Biochemist: The target is a lipocalin-like domain-containing protein from Hymenobacter, with this sequence: MKYLYTTSLLSAALLLTSCGKDSPQPEPQLQGRWHAVSNTAYNFSASGQLISQEETPDNSYYLVITPDSMHYRDIRDGNSWGSNAYTRQGQEISYGRARATIIELTDHTLSLRFQDTGRTPGMPYQEVEDHYSR

The starting design, an 80-residue minibinder, is: MSELLEELYSLLRKLRLRLASVESVEPNEEDGSVKVIVNGKTVIIHVDEEDSEYVLVEADGVSIFIPFTPSDIIKFLKSV

Here is the predicted structure of the unmutated complex.
């Protein structure tokens, strides 16, 4: 599992040298305002076997992604829930102790899947995939 | 775990994944509560099995009922 993510670092380095400065952007942009739609919790046994998954509707917030930060904002009044500086290497996003993978990114949809980086080895754990639209 | 406690725990676990300020989330099934560490401060949130629209939040010796919504829970967590 850890070794699959190390190969994406080389691809991200190449992207940094060519990252869209002078080109028309054919690929969907991560930056923008994204409305929360739902999330999917994936529950795993201690050995990594998927036990269950559950999708929960949740439109209580929106996410504003800038080049270097993500801002969570209350849908009711736009008040900040918090913000994190982030870095991106390919489809991998890191901020603070959080790690997320871009599972889907189109012009209208974004899915981000978070690893449980604080899990206790040998215990059941969860990954959560947040689903957004714009 | 009770259905209400599962809902509260699920909400708070997701906040911990999304917001760096939420440092830990630990359920206590016996008390029907979840302990949250936010910016180094302890908040204990109890479900109310008799009035599911509210939670009891407890910090620094003060307790208050707030609506059981993400917005109101997060507003309280930011105020500590």
């Amino acid at each position: 599992m850890k070794y699959l993510y190390t190969t994406s670092l080389l691809s991200a380095a190449l992207l940094l040298t060519s990252c869209g400065k002078d080109s028309p952007q054919p690929e969907p942009q991560l930056q923008g305002r994204w409305h929360a739609v739902s999330n999917t919790a994936y529950n795993f046994s201690a050995s990594g076997q998927l036990i269950s998954q559950e999708e929960t509707p949740d439109n209580s917030y929106y996410l504003v992604i800038t080049p270097d930060s993500m801002h969570y904002r209350d849908i009711r009044d736009g008040n900040s829930w918090g913000s994190n500086a982030y870095t991106r290497q390919g489809q991998e996003i890191s901020y603070g102790r959080a790690r997320a993978t871009i599972i889907e990114l189109t012009d209208h949809t974004l899915s981000l899947r978070f690893q449980d980086t604080g899990r206790t080895p040998g215990m059941p754990y969860q990954e959560v995939e947040d689903h957004y639209s714009r | 775990m009770s259905e209400l406690l599962e809902e509260l725990y699920s909400l708070l676990r997701k906040l911990r994944l999304r917001l760096a300020s939420v440092e830990s989330v630990e359920p206590n099934e016996e008390d029907g509560s979840v302990k949250v560490i936010v910016n180094g401060k302890t908040v204990i949130i109890h479900v109310d099995e008799e009035d599911s629209e509210y939670v009891l939040v407890e910090a620094d010796g003060v307790s208050i009922f707030i609506p059981f919504t993400p917005s109101d829970i997060i507003k309280f967590l930011k105020s500590v």

Where do they meet?

Structural biologist: Mostly on the target's strands, where aromatic residues such as Y61, Y72, W81 and F114 lie alongside polar ones such as N39, N84 and D130. Target loops add R76, R97 and D116. The binder presents its first helix, the loop after it and the region around the start of its second helix. Every structure and outcome here is a computed prediction, not a laboratory measurement.

Biochemist: Take R18→Y, in the binder's first helix. The arginine lies against target Y61 and Y72, forms a salt bridge with D130 and makes backbone hydrogen bonds to N84 and Y95. How would the mutation change engagement?

Structural biologist: It greatly weakens predicted engagement, and the mutant has no reliable placement. Tyrosine cannot balance the negative charge of D130, and its rigid ring may fit poorly where a flexible chain lay. We keep the starting design.

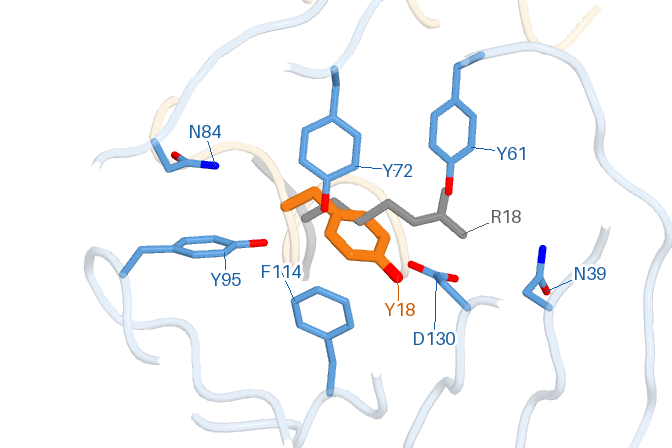
R18→Y laid onto the earlier pose near target Y61, Y72 and D130, with the old side chain gray, the new one orange and target residues blue. Each close-up shows one of several predicted models, with close polar atoms joined by dashes; the text goes by what most predictions agree on, which may be fewer bonds.

Biochemist: Next are R13→K and R16→E together, in the same helix. R13 rests on target Q126, while R16 pairs with target D116 but sits near the positive R97. How does this mutant fare?

Structural biologist: It is predicted to fare worse, so we drop it. K13 takes over the salt bridge to D116, E16 puts a negative charge beside that same aspartate, and binder K78 loses touch with target W81. Repulsion is a plausible cause, but the two mutations can't be judged separately.

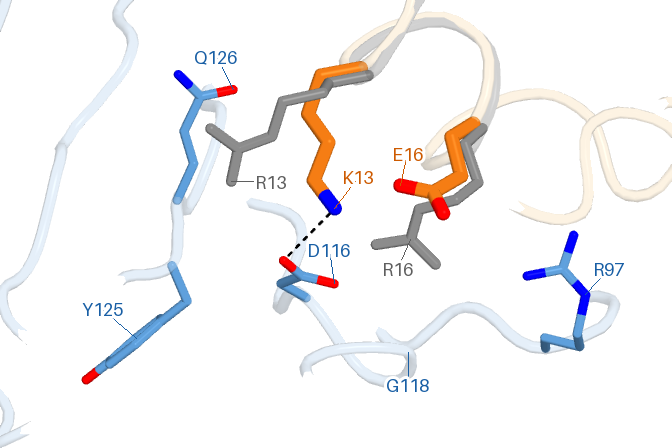
R13→K and R16→E with target R97, D116 and Q126.

Biochemist: Binder L19, in the loop after that helix, nestles against target Y72, W81 and G82. Is L19→I tighter, looser or the same?

Structural biologist: Much looser, by prediction, with no trustworthy pose. Isoleucine is just as large and hydrophobic, but it branches next to the backbone, so shape probably matters here. Leucine stays.

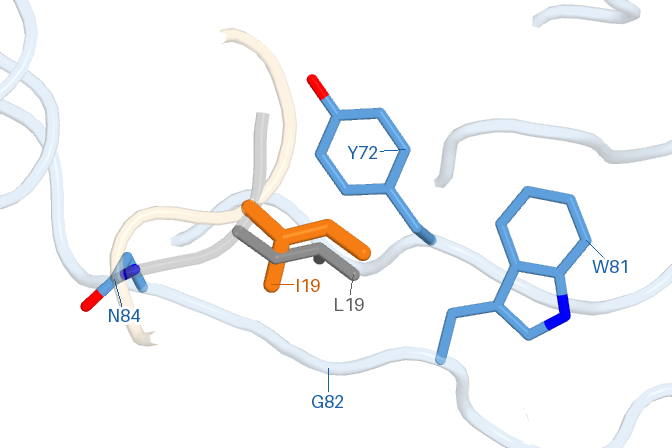
L19→I with target Y72, W81 and G82.

Biochemist: S10, in the binder's first helix, has no steady contact with the target. Does S10→D increase binding, decrease it or leave it unchanged?

Structural biologist: Predicted binding increases, and this mutant becomes the current lead. D10 makes no steady contact either, although binder R18 gains a hydrogen bond to target Y61. Any effect is presumably indirect, and the contacts don't show how it arises.

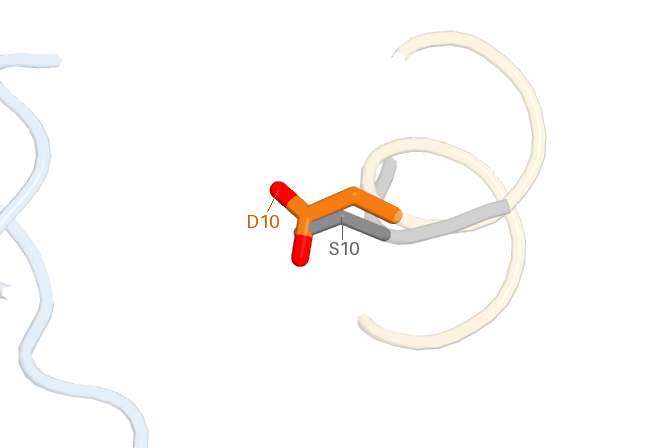
S10→D, with no target residue close enough to be drawn.

Biochemist: The binder's loop residue A20 makes backbone hydrogen bonds to target N84 and R97. A colleague thinks A20→E would bind more poorly than the current lead. Is that true?

Structural biologist: No, predicted binding is comparable. E20 keeps those bonds, touches target G96 and hydrogen-bonds to its backbone, without a clear benefit. Backbone bonding may be why the position tolerates a different side chain. The current lead still carries only S10→D.

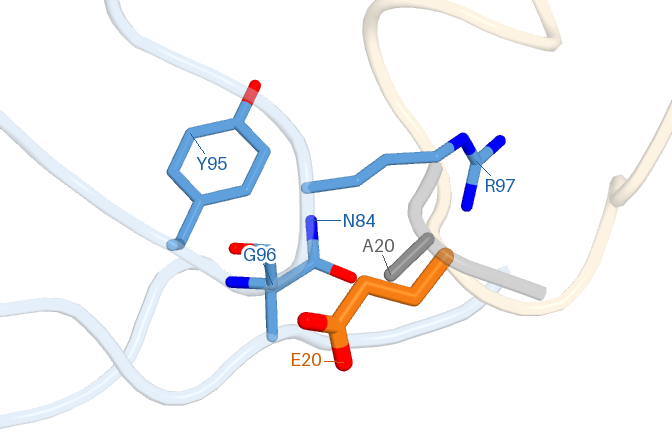
A20→E with target N84, G96 and R97.

Biochemist: Binder D72, in the second helix, forms a salt bridge with target R76. What does D72→G do to engagement?

Structural biologist: It weakens it sharply in the prediction, leaving the binder's position uncertain. Glycine removes the charge pair and may also loosen the helix, and either could be responsible. We retain the aspartate.

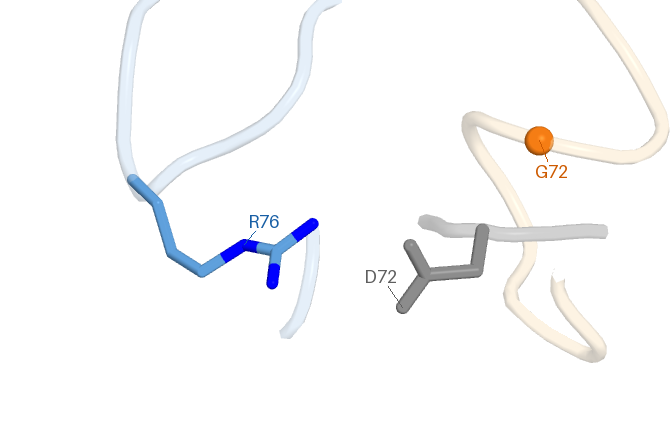
D72→G with target R76.

Biochemist: Back in the first helix, K14 hydrogen-bonds to target N39 and lies against N39 and V128. How does K14→R compare with the current lead?

Structural biologist: It is predicted to fare far worse, and no dependable complex emerges. The charge is preserved, so I suspect that arginine's broad, flat tip doesn't fit where lysine's small amino group does. K14 remains.

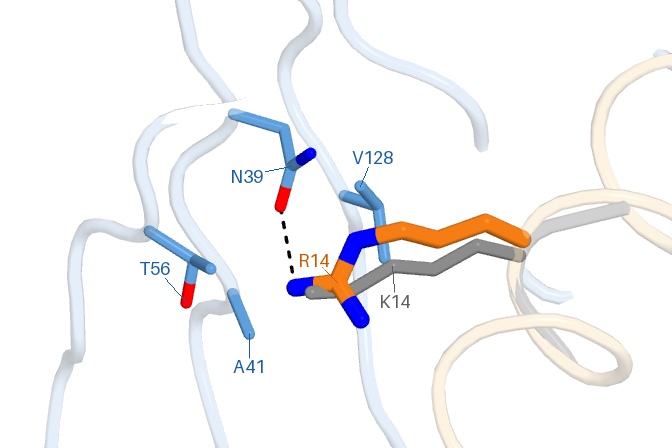
K14→R with target N39, A41, T56 and V128.

Biochemist: Now L17→I with L19→V. L17, in the first helix, packs against target F114 and V128 and makes a backbone hydrogen bond to Y95. L19 still meets target Y72, W81 and G82. Your verdict?

Structural biologist: Far looser in the model, without a convincing pose, so neither is kept. Both replacements branch next to the backbone. Valine may share isoleucine's difficulty at position 19, but this pair can't tell us which mutation does the damage.

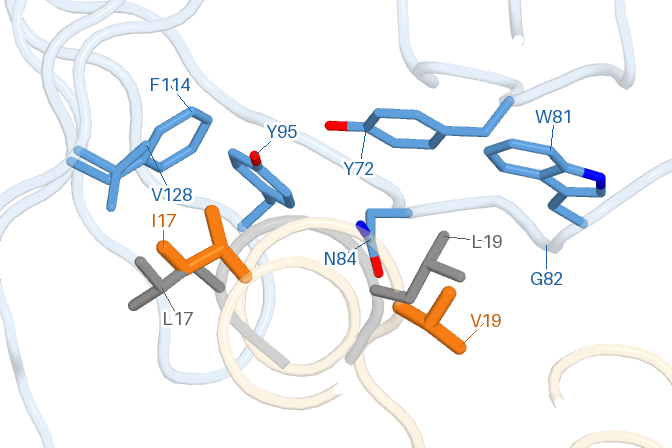
L17→I and L19→V with target Y72, W81, F114 and V128.

Biochemist: Another mutant pairs L17→I, at that F114 and V128 patch, with P70→F. The proline sits in the loop before the binder's second helix, touching target S60 and W81. How would you classify the effect?

Structural biologist: Predicted binding is greatly decreased, and the docking is again unresolved. Isoleucine could disturb the helix's packing, or phenylalanine could crowd the site while removing proline's restraint on the loop. L17→I is common to both double mutants but never appears alone, so it is only a suspect. The current lead stands.

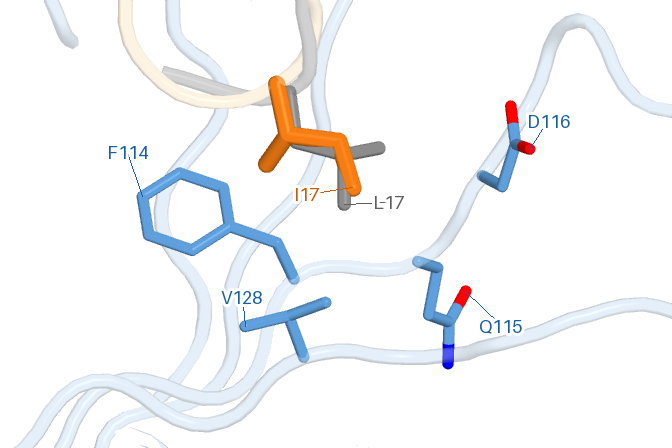
L17→I with target F114, D116 and V128.

Biochemist: Binder I74, in the second helix, leans on target W81. Would my colleague be justified in expecting poorer binding from I74→L?

Structural biologist: Yes, predicted binding is much poorer. L74 still reaches W81, but the pose shifts. Binder L17 leaves target F114 for D116, Q126 and E127, K14 no longer packs against target N39, and R18 loses its hydrogen bond to target Y61. A different shape against W81 may displace the whole binder. We discard it.

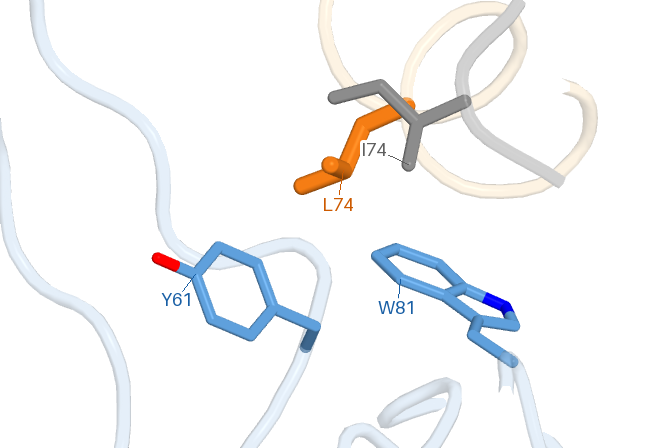
I74→L, with the old binder laid onto the new pose, beside target Y61 and W81.

Biochemist: In the current lead, R18 has its hydrogen bond to target Y61 as well as the aromatic packing, backbone bonds and D130 salt bridge. How would R18→Q change engagement?

Structural biologist: Modelled engagement is far weaker, with no well-defined binding arrangement. Glutamine is flexible and can hydrogen-bond, but it is shorter and neutral. Together with the tyrosine result, that suggests the site needs arginine's charge and reach, so R18 stays.

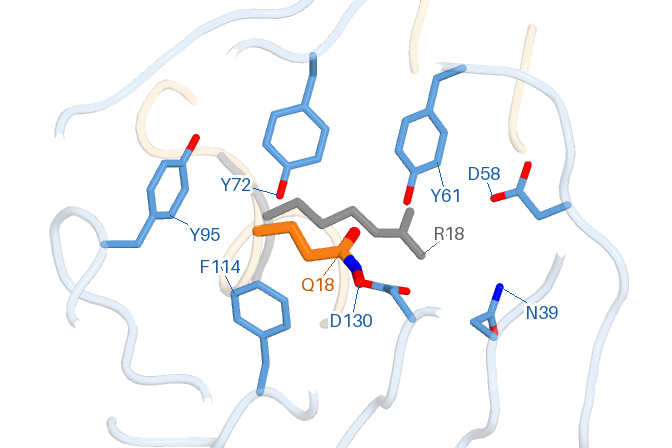
R18→Q with target Y61, Y72, Y95 and D130.

Biochemist: Consider A20→E combined with V57→A. A20 has its backbone bonds to target N84 and R97, while V57, in the binder's fourth strand, has no steady target contact. How does the pair fare?

Structural biologist: Better, according to the prediction, and both join S10→D in the current lead. E20 keeps its bonds, packs against target G96 and hydrogen-bonds to the backbones of G96 and R97. A57 stays clear of the target. Since A20→E alone was about neutral, V57→A seems to make the difference, by itself or in concert with E20, though the contacts don't reveal why.

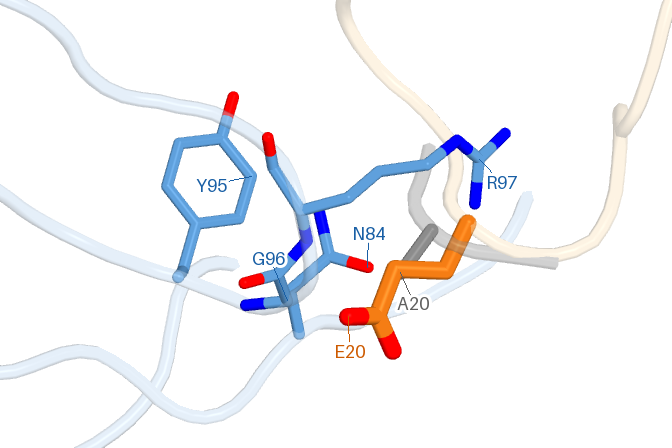
A20→E with target N84, Y95, G96 and R97.

Biochemist: What about L19→W, replacing the binder's leucine against target Y72, W81 and G82? Tighter, looser or the same?

Structural biologist: The prediction is far looser, and we leave it behind. W19 touches Y72 and W81 but not G82. Binder E20 now packs against target R97, yet both R18 and E20 lose their backbone bonds to target N84. The bulky ring probably pushes this stretch away from the strand.

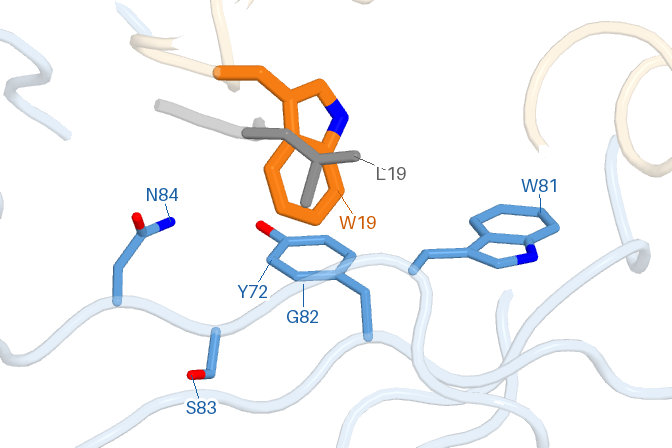
L19→W with target Y72, W81, G82 and N84.

Biochemist: Then K14→Y, changing the binder's lysine that meets target N39 and V128. Is binding increased, decreased or unchanged?

Structural biologist: Greatly decreased in the model. Y14 hydrogen-bonds to target Y61 and D130 instead, and the binder shifts. Its R16 gains contacts with target R97 and its K78 with S80, but its R13 loses a hydrogen bond to Q126, L17 leaves V128, and E20 loses its bond to G96. As with arginine, a bulkier group seems unable to take lysine's place, so we keep K14.

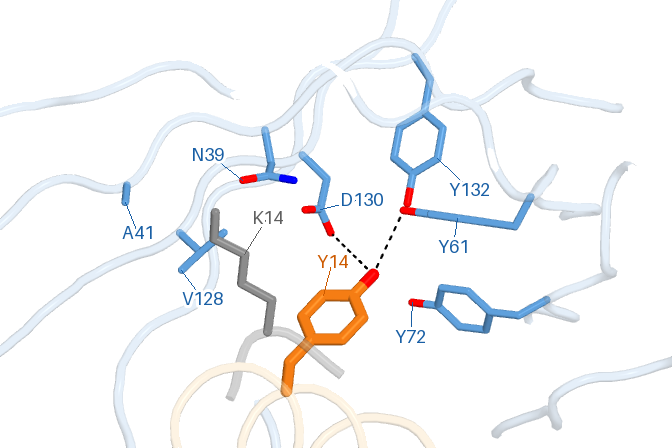
K14→Y with target N39, Y61, V128 and D130.

Biochemist: I74→P changes the second-helix residue resting on target W81. My colleague expects poorer binding than the current lead's. Do you agree?

Structural biologist: No, it is predicted to bind more strongly, and we carry it forward. P74 still packs against W81. Binder P70, S71 and K78 lose contacts with target S60, D74 and S80 respectively, and binder K75 comes near the like-charged target R76, so the contacts don't explain the gain. Proline is often tolerated near a helix's start, and its compact ring may suit W81 better than the longer leucine does.

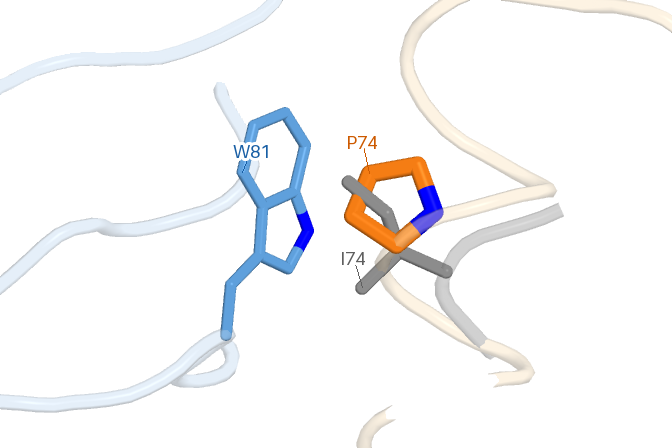
I74→P with target W81.

Biochemist: How would L19→F alter engagement, given the leucine's contacts with target Y72, W81 and G82?

Structural biologist: It is expected to weaken it greatly. F19 touches Y72 and G82 but loses W81, while binder L17 parts from target F114 and binder R18 from target Y61. Every replacement tried here does badly, which suggests a space closely matched to leucine. The current lead is unchanged.

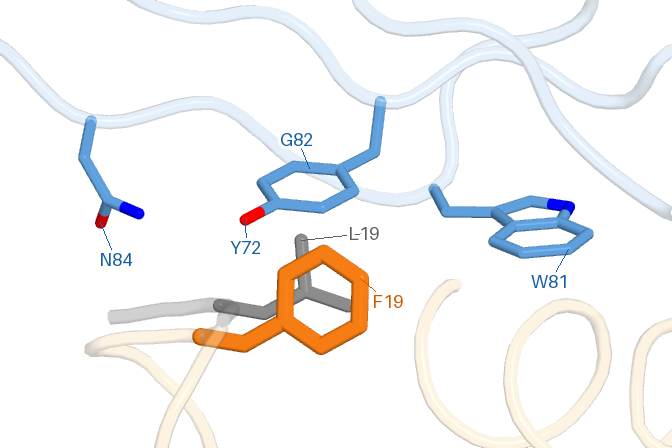
L19→F with target Y72, W81 and G82.

Biochemist: Now L17→M with E20→D. L17 packs against target F114 and V128, with a backbone bond to Y95. E20 touches target G96 and has backbone bonds to N84 and R97. How does this mutant fare?

Structural biologist: About equally in the prediction, so it isn't adopted. M17 keeps F114 and V128 and reaches D116, but lacks the Y95 bond. D20 keeps its backbone bonds, packs against N84 and G96, and hydrogen-bonds to the backbones of G96 and R97. Binder R18 loses its hydrogen bond to target Y61. Both substitutions may be tolerated, or their effects may cancel.

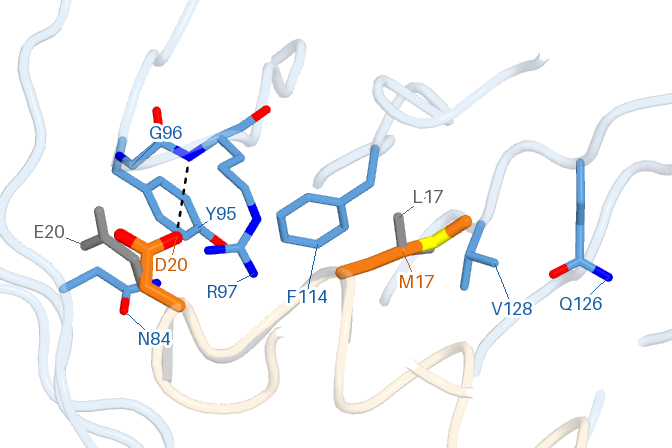
L17→M and E20→D with target N84, G96, R97, F114 and V128.

Biochemist: Which design comes out best overall?

Structural biologist: The one carrying S10→D, A20→E, V57→A and I74→P. It is predicted to do far better than the start, and its interface is modelled with confidence. Its sequence is: MSELLEELYDLLRKLRLRLESVESVEPNEEDGSVKVIVNGKTVIIHVDEEDSEYVLAEADGVSIFIPFTPSDIPKFLKSV

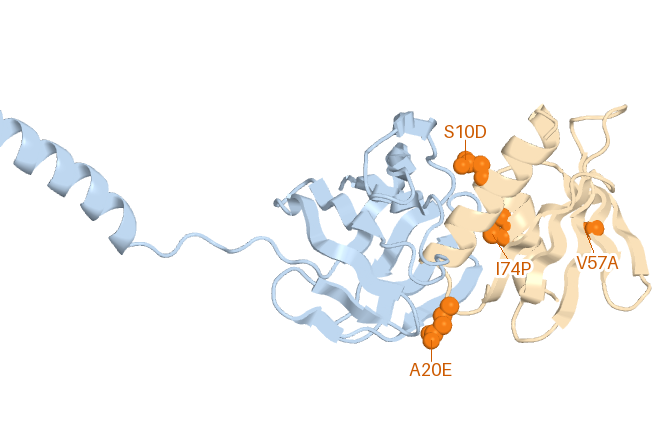
The whole final complex, with the target pale blue, the binder pale orange and side chains that differ from the start as orange spheres.

Biochemist: So what does this target want from a binder?

Structural biologist: The predictions favor a closely fitted core: slender lysine at binder position 14 against target N39 and V128, arginine at 18 reaching past Y61 and Y72 to D130, and leucine at 19 against Y72, W81 and G82. Position 17 suits leucine, or perhaps methionine, over F114 and V128. Position 20 bonds through its backbone to N84 and R97 and appears more permissive.

Around that core, they favor aspartate at binder position 72 opposite target R76, proline at 74 against W81, and probably a positive charge near target D116. Binder positions 10 and 57 suggest that residues without direct contacts also deserve attention.

They disfavor bulkier groups at 14, neutral replacements at 18, aromatic rings or branching next to the backbone at 19, glycine at 72 and leucine at 74. Even swaps that look conservative can be costly in these models, so match shape as carefully as charge.